# Substitutions in a minibinder against a DUF3558 protein

The target is a DUF3558 domain-containing protein from Nocardiaceae. Its site is a patch of β-strands bordered by loops and short helical segments, mixing aromatic, polar and charged side chains.

Target sequence: MRKACLTAISVALLVGCSTDITGDAIADSPTDQTFDPCTIPDSTITAAGLDPASKDSMADKGYTTPGWTICGWEGPAGDPWYSFTVYFSETHTLEDVRGNPQNSDFSDVSIAGRTAVVYKVDIVDESDTCDVAFDTASGVATFTVLTLEAGIARSDVCDIAENHVRDVAMAFPAN

Starting binder, 63 residues: MKFTQEELEKILEEVLRDTKFFRTYRRAGTLEEAETKDGKVVFRFSNGFEIEISEELAEELLK

In silico complex, binder last:
């Protein structure tokens, strides 16, 4: 019986950030979310080799996921065998990612000039999934490549994840 | 009260099947709690991840 309302209200307090003095340039930032992964342009998704028509938004389906905004696509376009899912949180941190006991095998990498981590989630076969995460000034982004079926990987899923993160990284807030 | 435990489990299965959310469930750990609260169905997972849907949508998923 905790006052989770206070945490949610704290997030809602950012709603008032449209006040006068800071508003000279704020009109072009109409949301309190600093980033929604579903706003990644279709042209960026197509250039990455993913299928923009496969876009899947939890929010558009009526599923609320407190603390996370989630959007996904399938790839490669035309003959998909994996999903690429993007998670963004203004309230979670890369420390939370590193501290999650289901996450292991962390490697520090540089992707598109960002310091990122590549890791495994201990829920499925490691050849079926690979995760990437990086911090931004506005929150943490995490990315999952996961095969659509068990045991069908056609190439290294971590290579796919890193390449897709590289292709979409410019759409994310700066760090 | 609105849904039995068996119905809540089926609702979650339908949510996970509906979209790529099946992958989200795999990352969230194990289901710790499923309940109806304040006109919503809430699923809470062992690593703190939550999914909320309206009771209306939950009823639709059971059809």
């Amino acid at each position: 019986m905790r006052k989770a309302c206070l945490t949610a209200i704290s997030v809602a307090l950012l709603v008032g950030c449209s006040t006068d003095i800071t508003g000279d340039a704020i009109a072009d930032s109409p949301t309190d979310q600093t980033f929604d992964p579903c706003t990644i342009p279709d042209s960026t998704i197509t250039a990455a080799g993913l299928d923009p028509a496969s876009k899947d938004s939890m929010a558009d389906k009526g599923y609320t996921t407190p603390g996370w905004t989630i959007c996904g696509w399938e790839g490669p376009a035309g003959d998909p065998w994996y999903s690429f899912t993007v998670y963004f949180s203004e309230t979670h941190t890369l420390e939370d990612v590193r501290g999650n006991p289901q996450n292991s095998d962390f490697s520090d990498v540089s992707i598109a000039g960002r310091t990122a981590v590549v890791y495994k989630v201990d829920i499925v076969d490691e050849s079926d999934t690979c995760d990437v995460a990086f911090d931004t000034a506005s929150g943490v982004a995490t990315f999952t490549v996961l095969t659509l079926e068990a045991g069908i990987a056609r190439s290294d899923v971590c290579d796919i994840a890193e390449n897709h993160v590289r292709d979409v990284a410019m759409a994310f807030p700066a760090n | 009260m609105k849904f039995t435990q068996e119905e809540l489990e089926k609702i979650l299965e339908e949510v996970l099947r509906d979209t790529k959310f099946f992958r989200t469930y795999r990352r969230a750990g194990t289901l710790e709690e499923a309940e109806t609260k304040d006109g919503k169905v809430v699923f809470r997972f062992s690593n703190g991840f939550e999914i909320e849907i309206s009771e209306e949508l939950a009823e639709e998923l059971l059809k």

Every structure and outcome here is computed; none is measured. Each design is compared with the baseline, the best design so far, and all substitutions are in the binder.

## R to F at position 27

This design ranks level with the starting baseline. In the binder's loop, R27 packs against target Y87 and T144 and forms a salt bridge with D131. Phenylalanine keeps only the Y87 contact in a shifted pose, so the salt bridge appears dispensable in this setting.

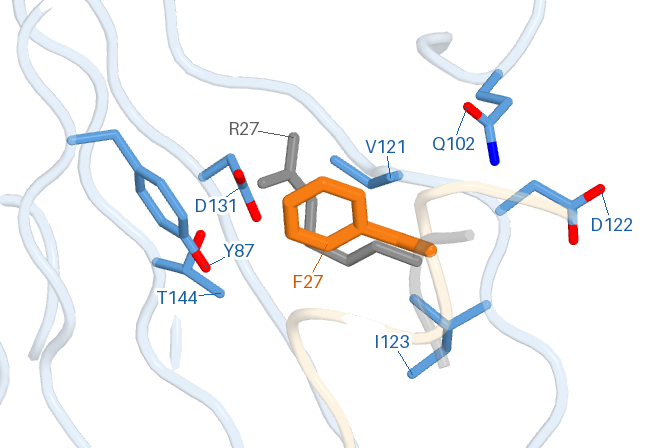
R to F at position 27 near target Y87, D131 and T144, with the old side chain gray, the new orange and target residues blue. The close-ups each come from a single predicted structure, whose polar contacts are dashed; the discussion ignores those that don't recur across predictions.

## N to P at position 47

The calculation has no clear preference here. Loop residue N47 only grazes target N100 and Q102, and proline grazes N100 as the pose shifts. There is probably little to lose.

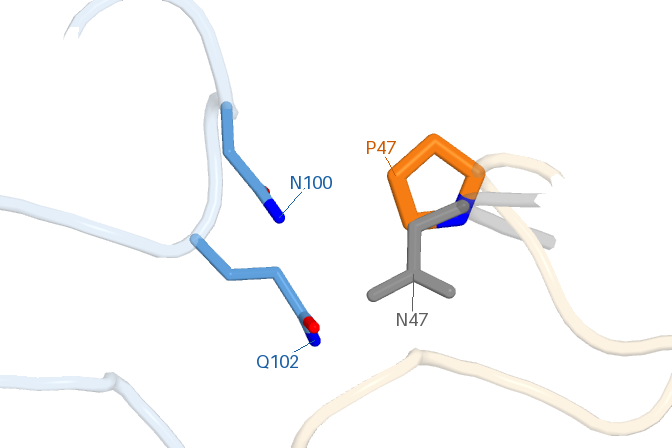
N to P at position 47, with target N100 and Q102.

## F to L at position 21

Again the ranking holds steady. F21, in the first helix, rests on target M58. In a shifted pose, leucine also reaches D56, I70 and T85, but the wider contact brings no predicted advantage.

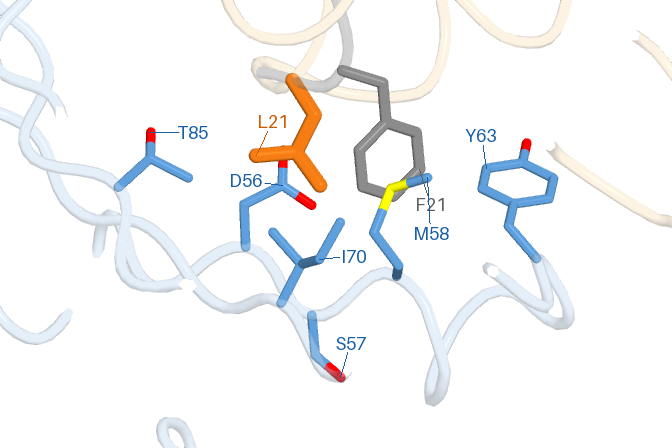
F to L at position 21, with target D56, M58, I70 and T85.

## T to V at position 19, K to S at 20, R to P at 26

Together these rank about the same as the baseline, with the pose shifting. Valine adds target M58 to threonine's Y63 contact. Serine gives up lysine's contacts with target S54, D56 and E74, and proline loses arginine's with V124. Gains and losses may cancel.

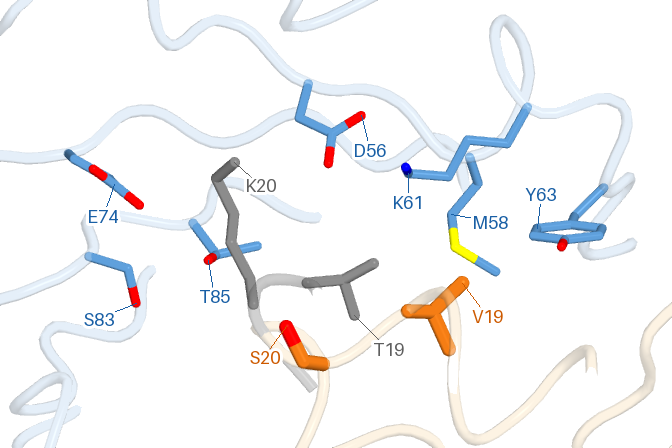
T to V at position 19 and K to S at 20, with target D56, M58, Y63 and E74.

## D to Y at position 18

This substitution is strongly disfavored. From the first helix, D18 forms a salt bridge with target K61 and a hydrogen bond with Y63. Tyrosine packs against both in a shifted pose but loses the polar bonds, suggesting that packing cannot replace the carboxylate.

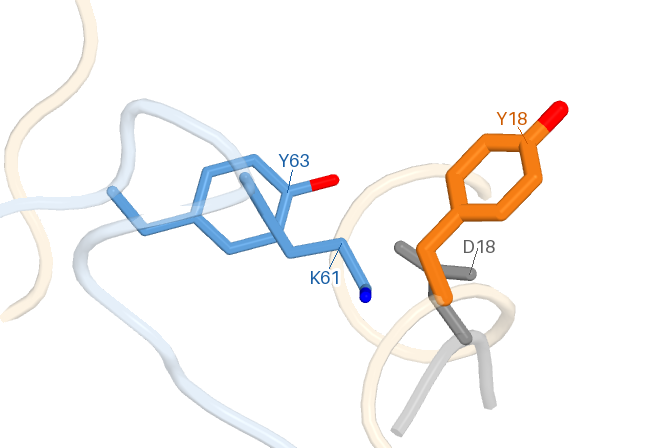
D to Y at position 18, with target K61 and Y63.

## I to Q at position 51

The design ranks lower. I51, in the third strand, lightly touches target Y63, T64 and T65. Glutamine gains a hydrogen bond to T65, but binder F49 loses target I70. A polar group may unsettle the nearby nonpolar packing.

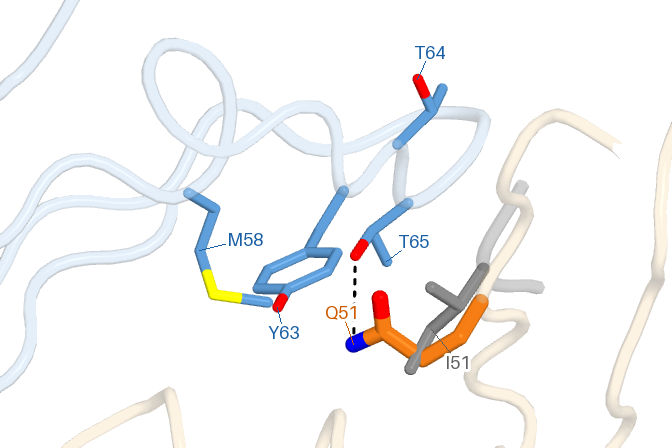
I to Q at position 51, with target Y63, T64 and T65.

## F to R at position 21, R to Q at 26, F to W at 49

The calculation favors this combination, which becomes the baseline. R21 exchanges target M58 for a salt bridge with E74 and packing on L148, while Q26 moves from V124 to I123. In the third strand, the larger W49 keeps target T65, W68 and I70 and adds Y87. The pose shifts, bringing binder F22 against target D56, G72 and W73. No single substitution can be credited.

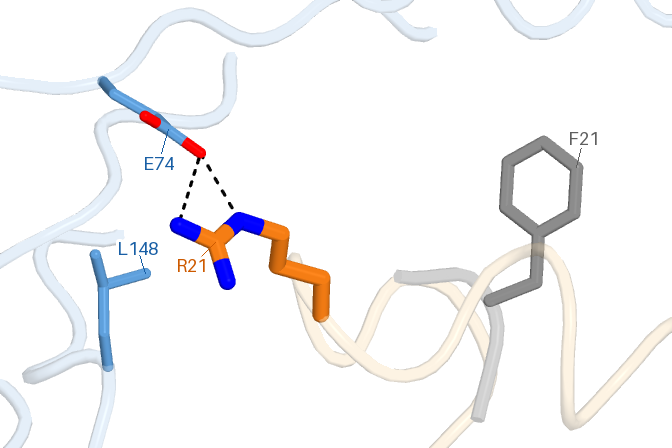
F to R at position 21, with target E74 and L148 and the old binder laid onto the new pose.

## R to G at position 23

Glycine ranks higher and is carried forward. R23 forms a salt bridge with target D125, hydrogen-bonds to S127 and packs on L146, whereas G23 merely brushes Y87 and L146. However, the backbones of binder R21 and F22 gain hydrogen bonds to target S83 and T85. Removing the side chain may let this segment settle against the strands.

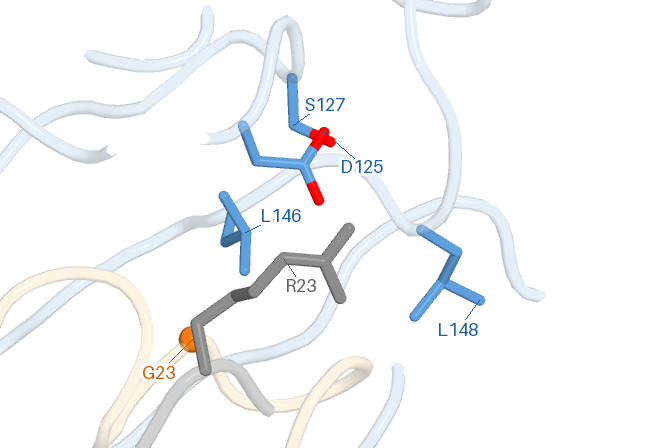
R to G at position 23, with target D125, S127 and L146.

## R to M at position 27

Methionine ranks below the baseline. It keeps target V121 and a backbone bond to Q102 and adds I123, but loses the D131 salt bridge, the T144 hydrogen bond and Y87 packing. Since phenylalanine was tolerated earlier, charge may matter more in the present pose.

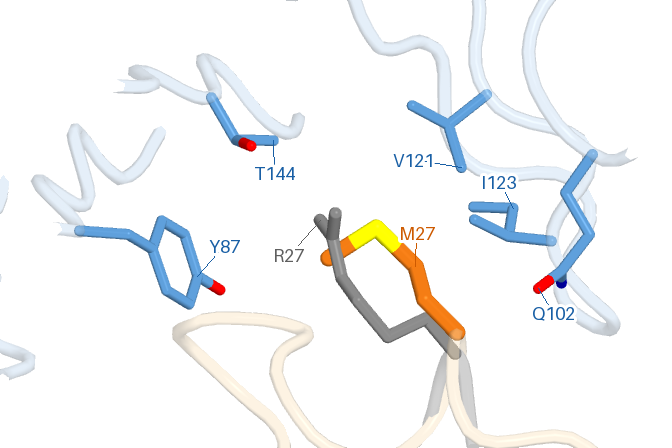
R to M at position 27, with target Y87, Q102, V121, I123 and T144 and the old binder laid onto the new pose.

## D to A at position 18, F to H at 22, L to Q at 57

This design falls far down the ranking. Alanine cannot form the salt bridge with target K61, and histidine loses F22's seat on D56, G72, S83 and T85. In the second helix, glutamine trades packing on target Y63 for a hydrogen bond to the K61 backbone. The costs cannot be separated.

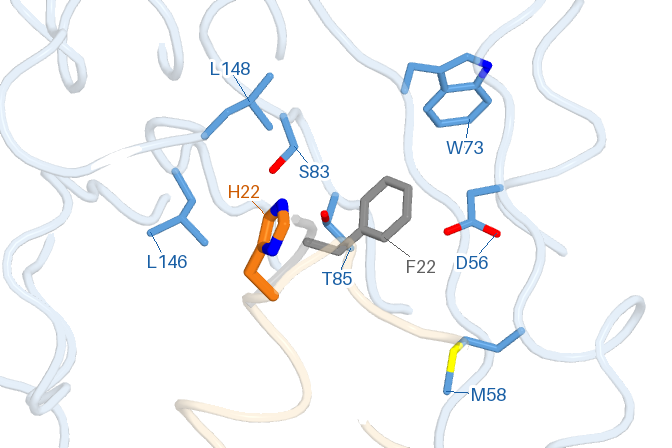
F to H at position 22, with target D56, S83, T85 and L146.

## Y to K at position 25

The substitution is disfavored. Loop residue Y25 packs on target Y63 and T65 and hydrogen-bonds to T65. Lysine lies against V124 instead, and binder F22 loses target S83 and T85. The tyrosine may help hold the neighboring segment in place.

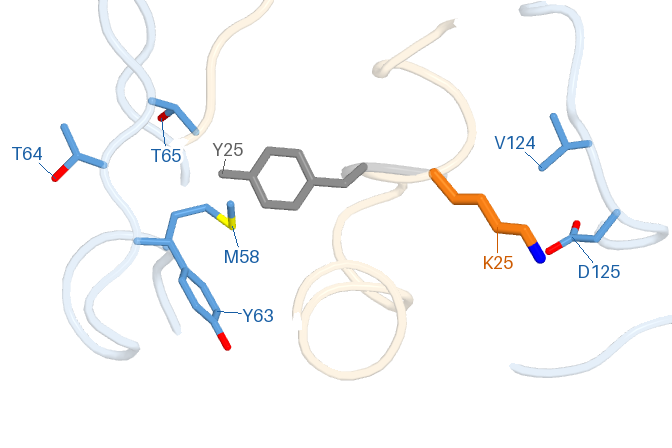
Y to K at position 25, with target Y63, T65 and V124.

## D to L at position 18

Leucine ranks much lower. It loses target K61 and only skims Y63. Like tyrosine, it has no negative charge to offer the lysine, which supports a specific role for aspartate.

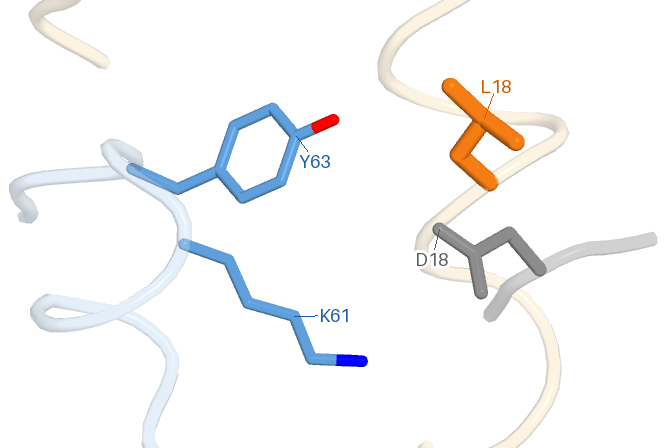
D to L at position 18, with target K61 and Y63.

## K to R at position 20, R to M at 21, N to L at 47

The calculation heavily disfavors this set, and the pose shifts. Position 20 stays marginal, and L47 turns a glancing contact with target Q102 into packing. M21 touches target E74 and L148 but forfeits arginine's salt bridges to D56 and E74. That loss is a plausible cause, though it is not isolated.

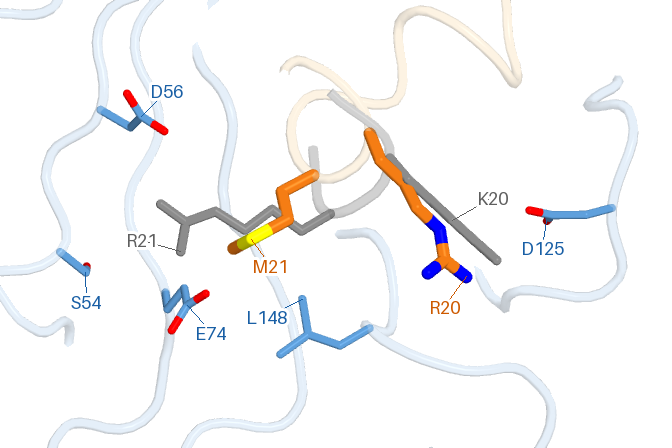
R to M at position 21 and K to R at 20, with target D56, E74, D125 and L148.

## R to L at position 21, Y to N at 25, R to W at 27

These rank far below the baseline. L21 loses the salt bridges to target D56 and E74, and N25 leaves Y63 and T65. In the shifted pose, W27 abandons target Y87 and D131 for W68, H92, D96 and V97. The new packing apparently cannot offset the combined losses.

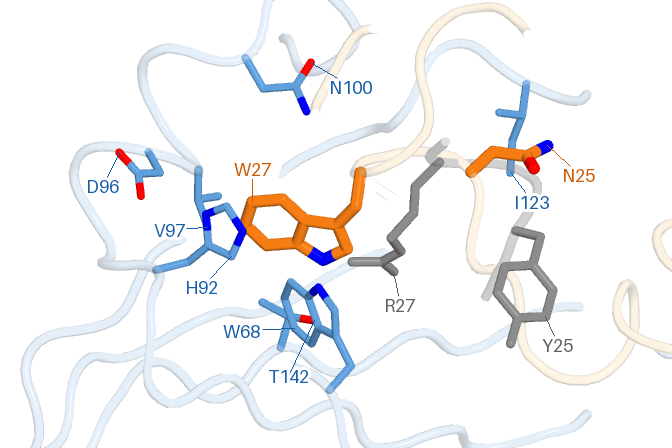
R to W at position 27 and Y to N at 25, with target W68, H92, D96, V97 and I123 and the old binder laid onto the new pose.

## D to W at position 18, Y to E at 25, I to V at 51

The ranking drops sharply. W18 packs on target K61 and Y63 without aspartate's polar bonds, E25 finds no lasting partner, and V51 settles against Y63. The result agrees with other replacements at 18 and 25, without apportioning the cost.

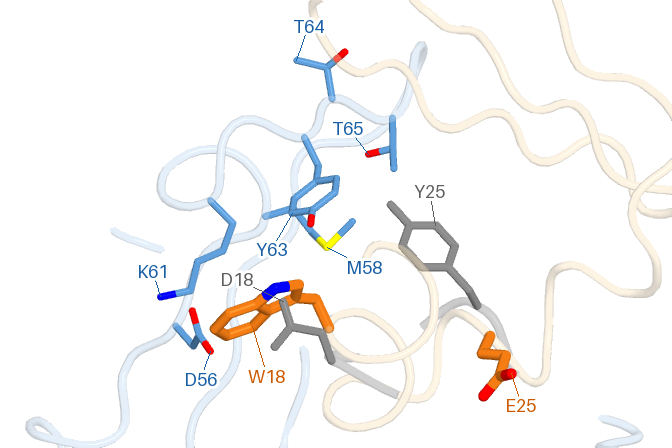
D to W at position 18 and Y to E at 25, with target K61, Y63 and T65.

## Y to N at position 25

Alone, asparagine ranks lower. It gives up target Y63 and T65 and scarcely reaches V124, while binder F22 loses target S83. Hydrogen-bonding ability without tyrosine's ring and reach seems insufficient.

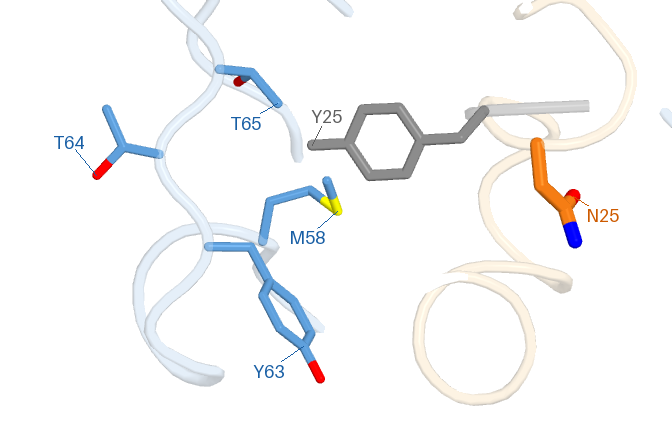
Y to N at position 25, with target Y63 and T65.

## R to K at position 27

Lysine is favored and becomes the baseline. It retains target Y87 and the D131 salt bridge, loses V121 and Q102, and hydrogen-bonds to T142 instead of T144. Binder T24 also gains a backbone bond to target Y87. The smaller charged group may fit this pose better.

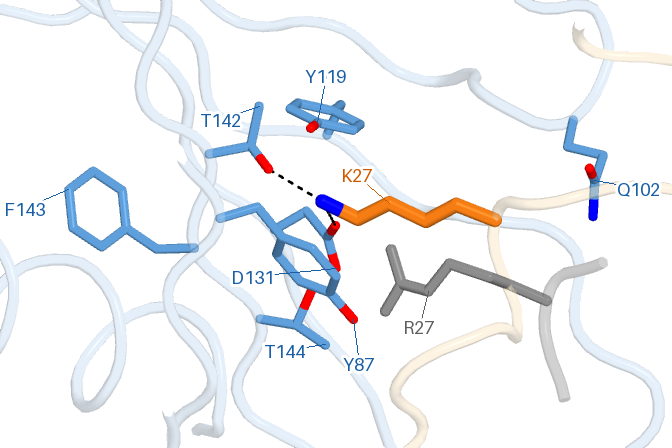
R to K at position 27, with target Y87, D131, T142 and T144.

## Y to E at position 25

Glutamate ranks below the new baseline. Y25 now packs on target M58 and T65 and hydrogen-bonds to T65, while E25 makes no persistent contact. As with lysine and asparagine, losing the ring's packing is the likely cost.

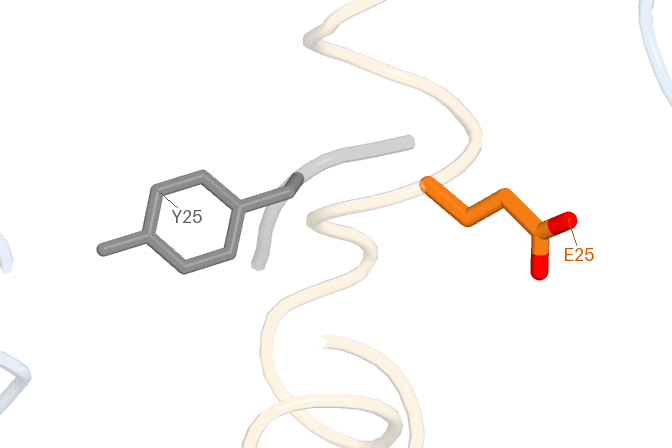
Y to E at position 25, with the old binder laid onto the new pose and no target residue close enough to draw.

## What the predictions favor

The best design carries R21, G23, Q26, K27 and W49. It ranks far above the start, and its interface is predicted with confidence.

Final binder: MKFTQEELEKILEEVLRDTKRFGTYQKAGTLEEAETKDGKVVFRFSNGWEIEISEELAEELLK

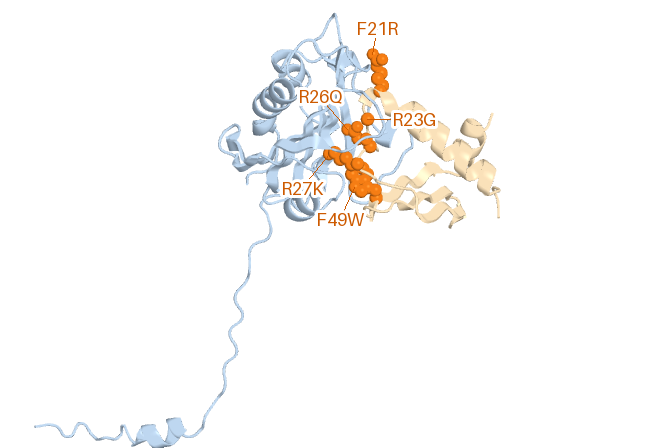
The final complex, with the target pale blue, the binder pale orange and side chains that differ from the start as orange spheres.

The predictions favor charges matched to the target: aspartate at binder position 18 for target K61 and Y63, and lysine at 27 for D131. They favor tyrosine at 25, against target M58 and T65, and glycine over arginine at 23, where backbone hydrogen bonding to the target's strands appears more valuable than side-chain contacts.

Binder R21 opposite target E74, F22 over G72 and W73, and W49 against W68 and Y87 also carry the modelled interface, although their support comes from combined substitutions. Binder V15, I53 and L57 supply nonpolar packing around target Y63.

The calculation disfavors bulky, uncharged residues at 18, lysine, asparagine or glutamate at 25, glutamine at 51 and, in the later pose, methionine at 27. An added contact is no assurance of stronger predicted binding, especially when it replaces a matched charge or a well-seated ring.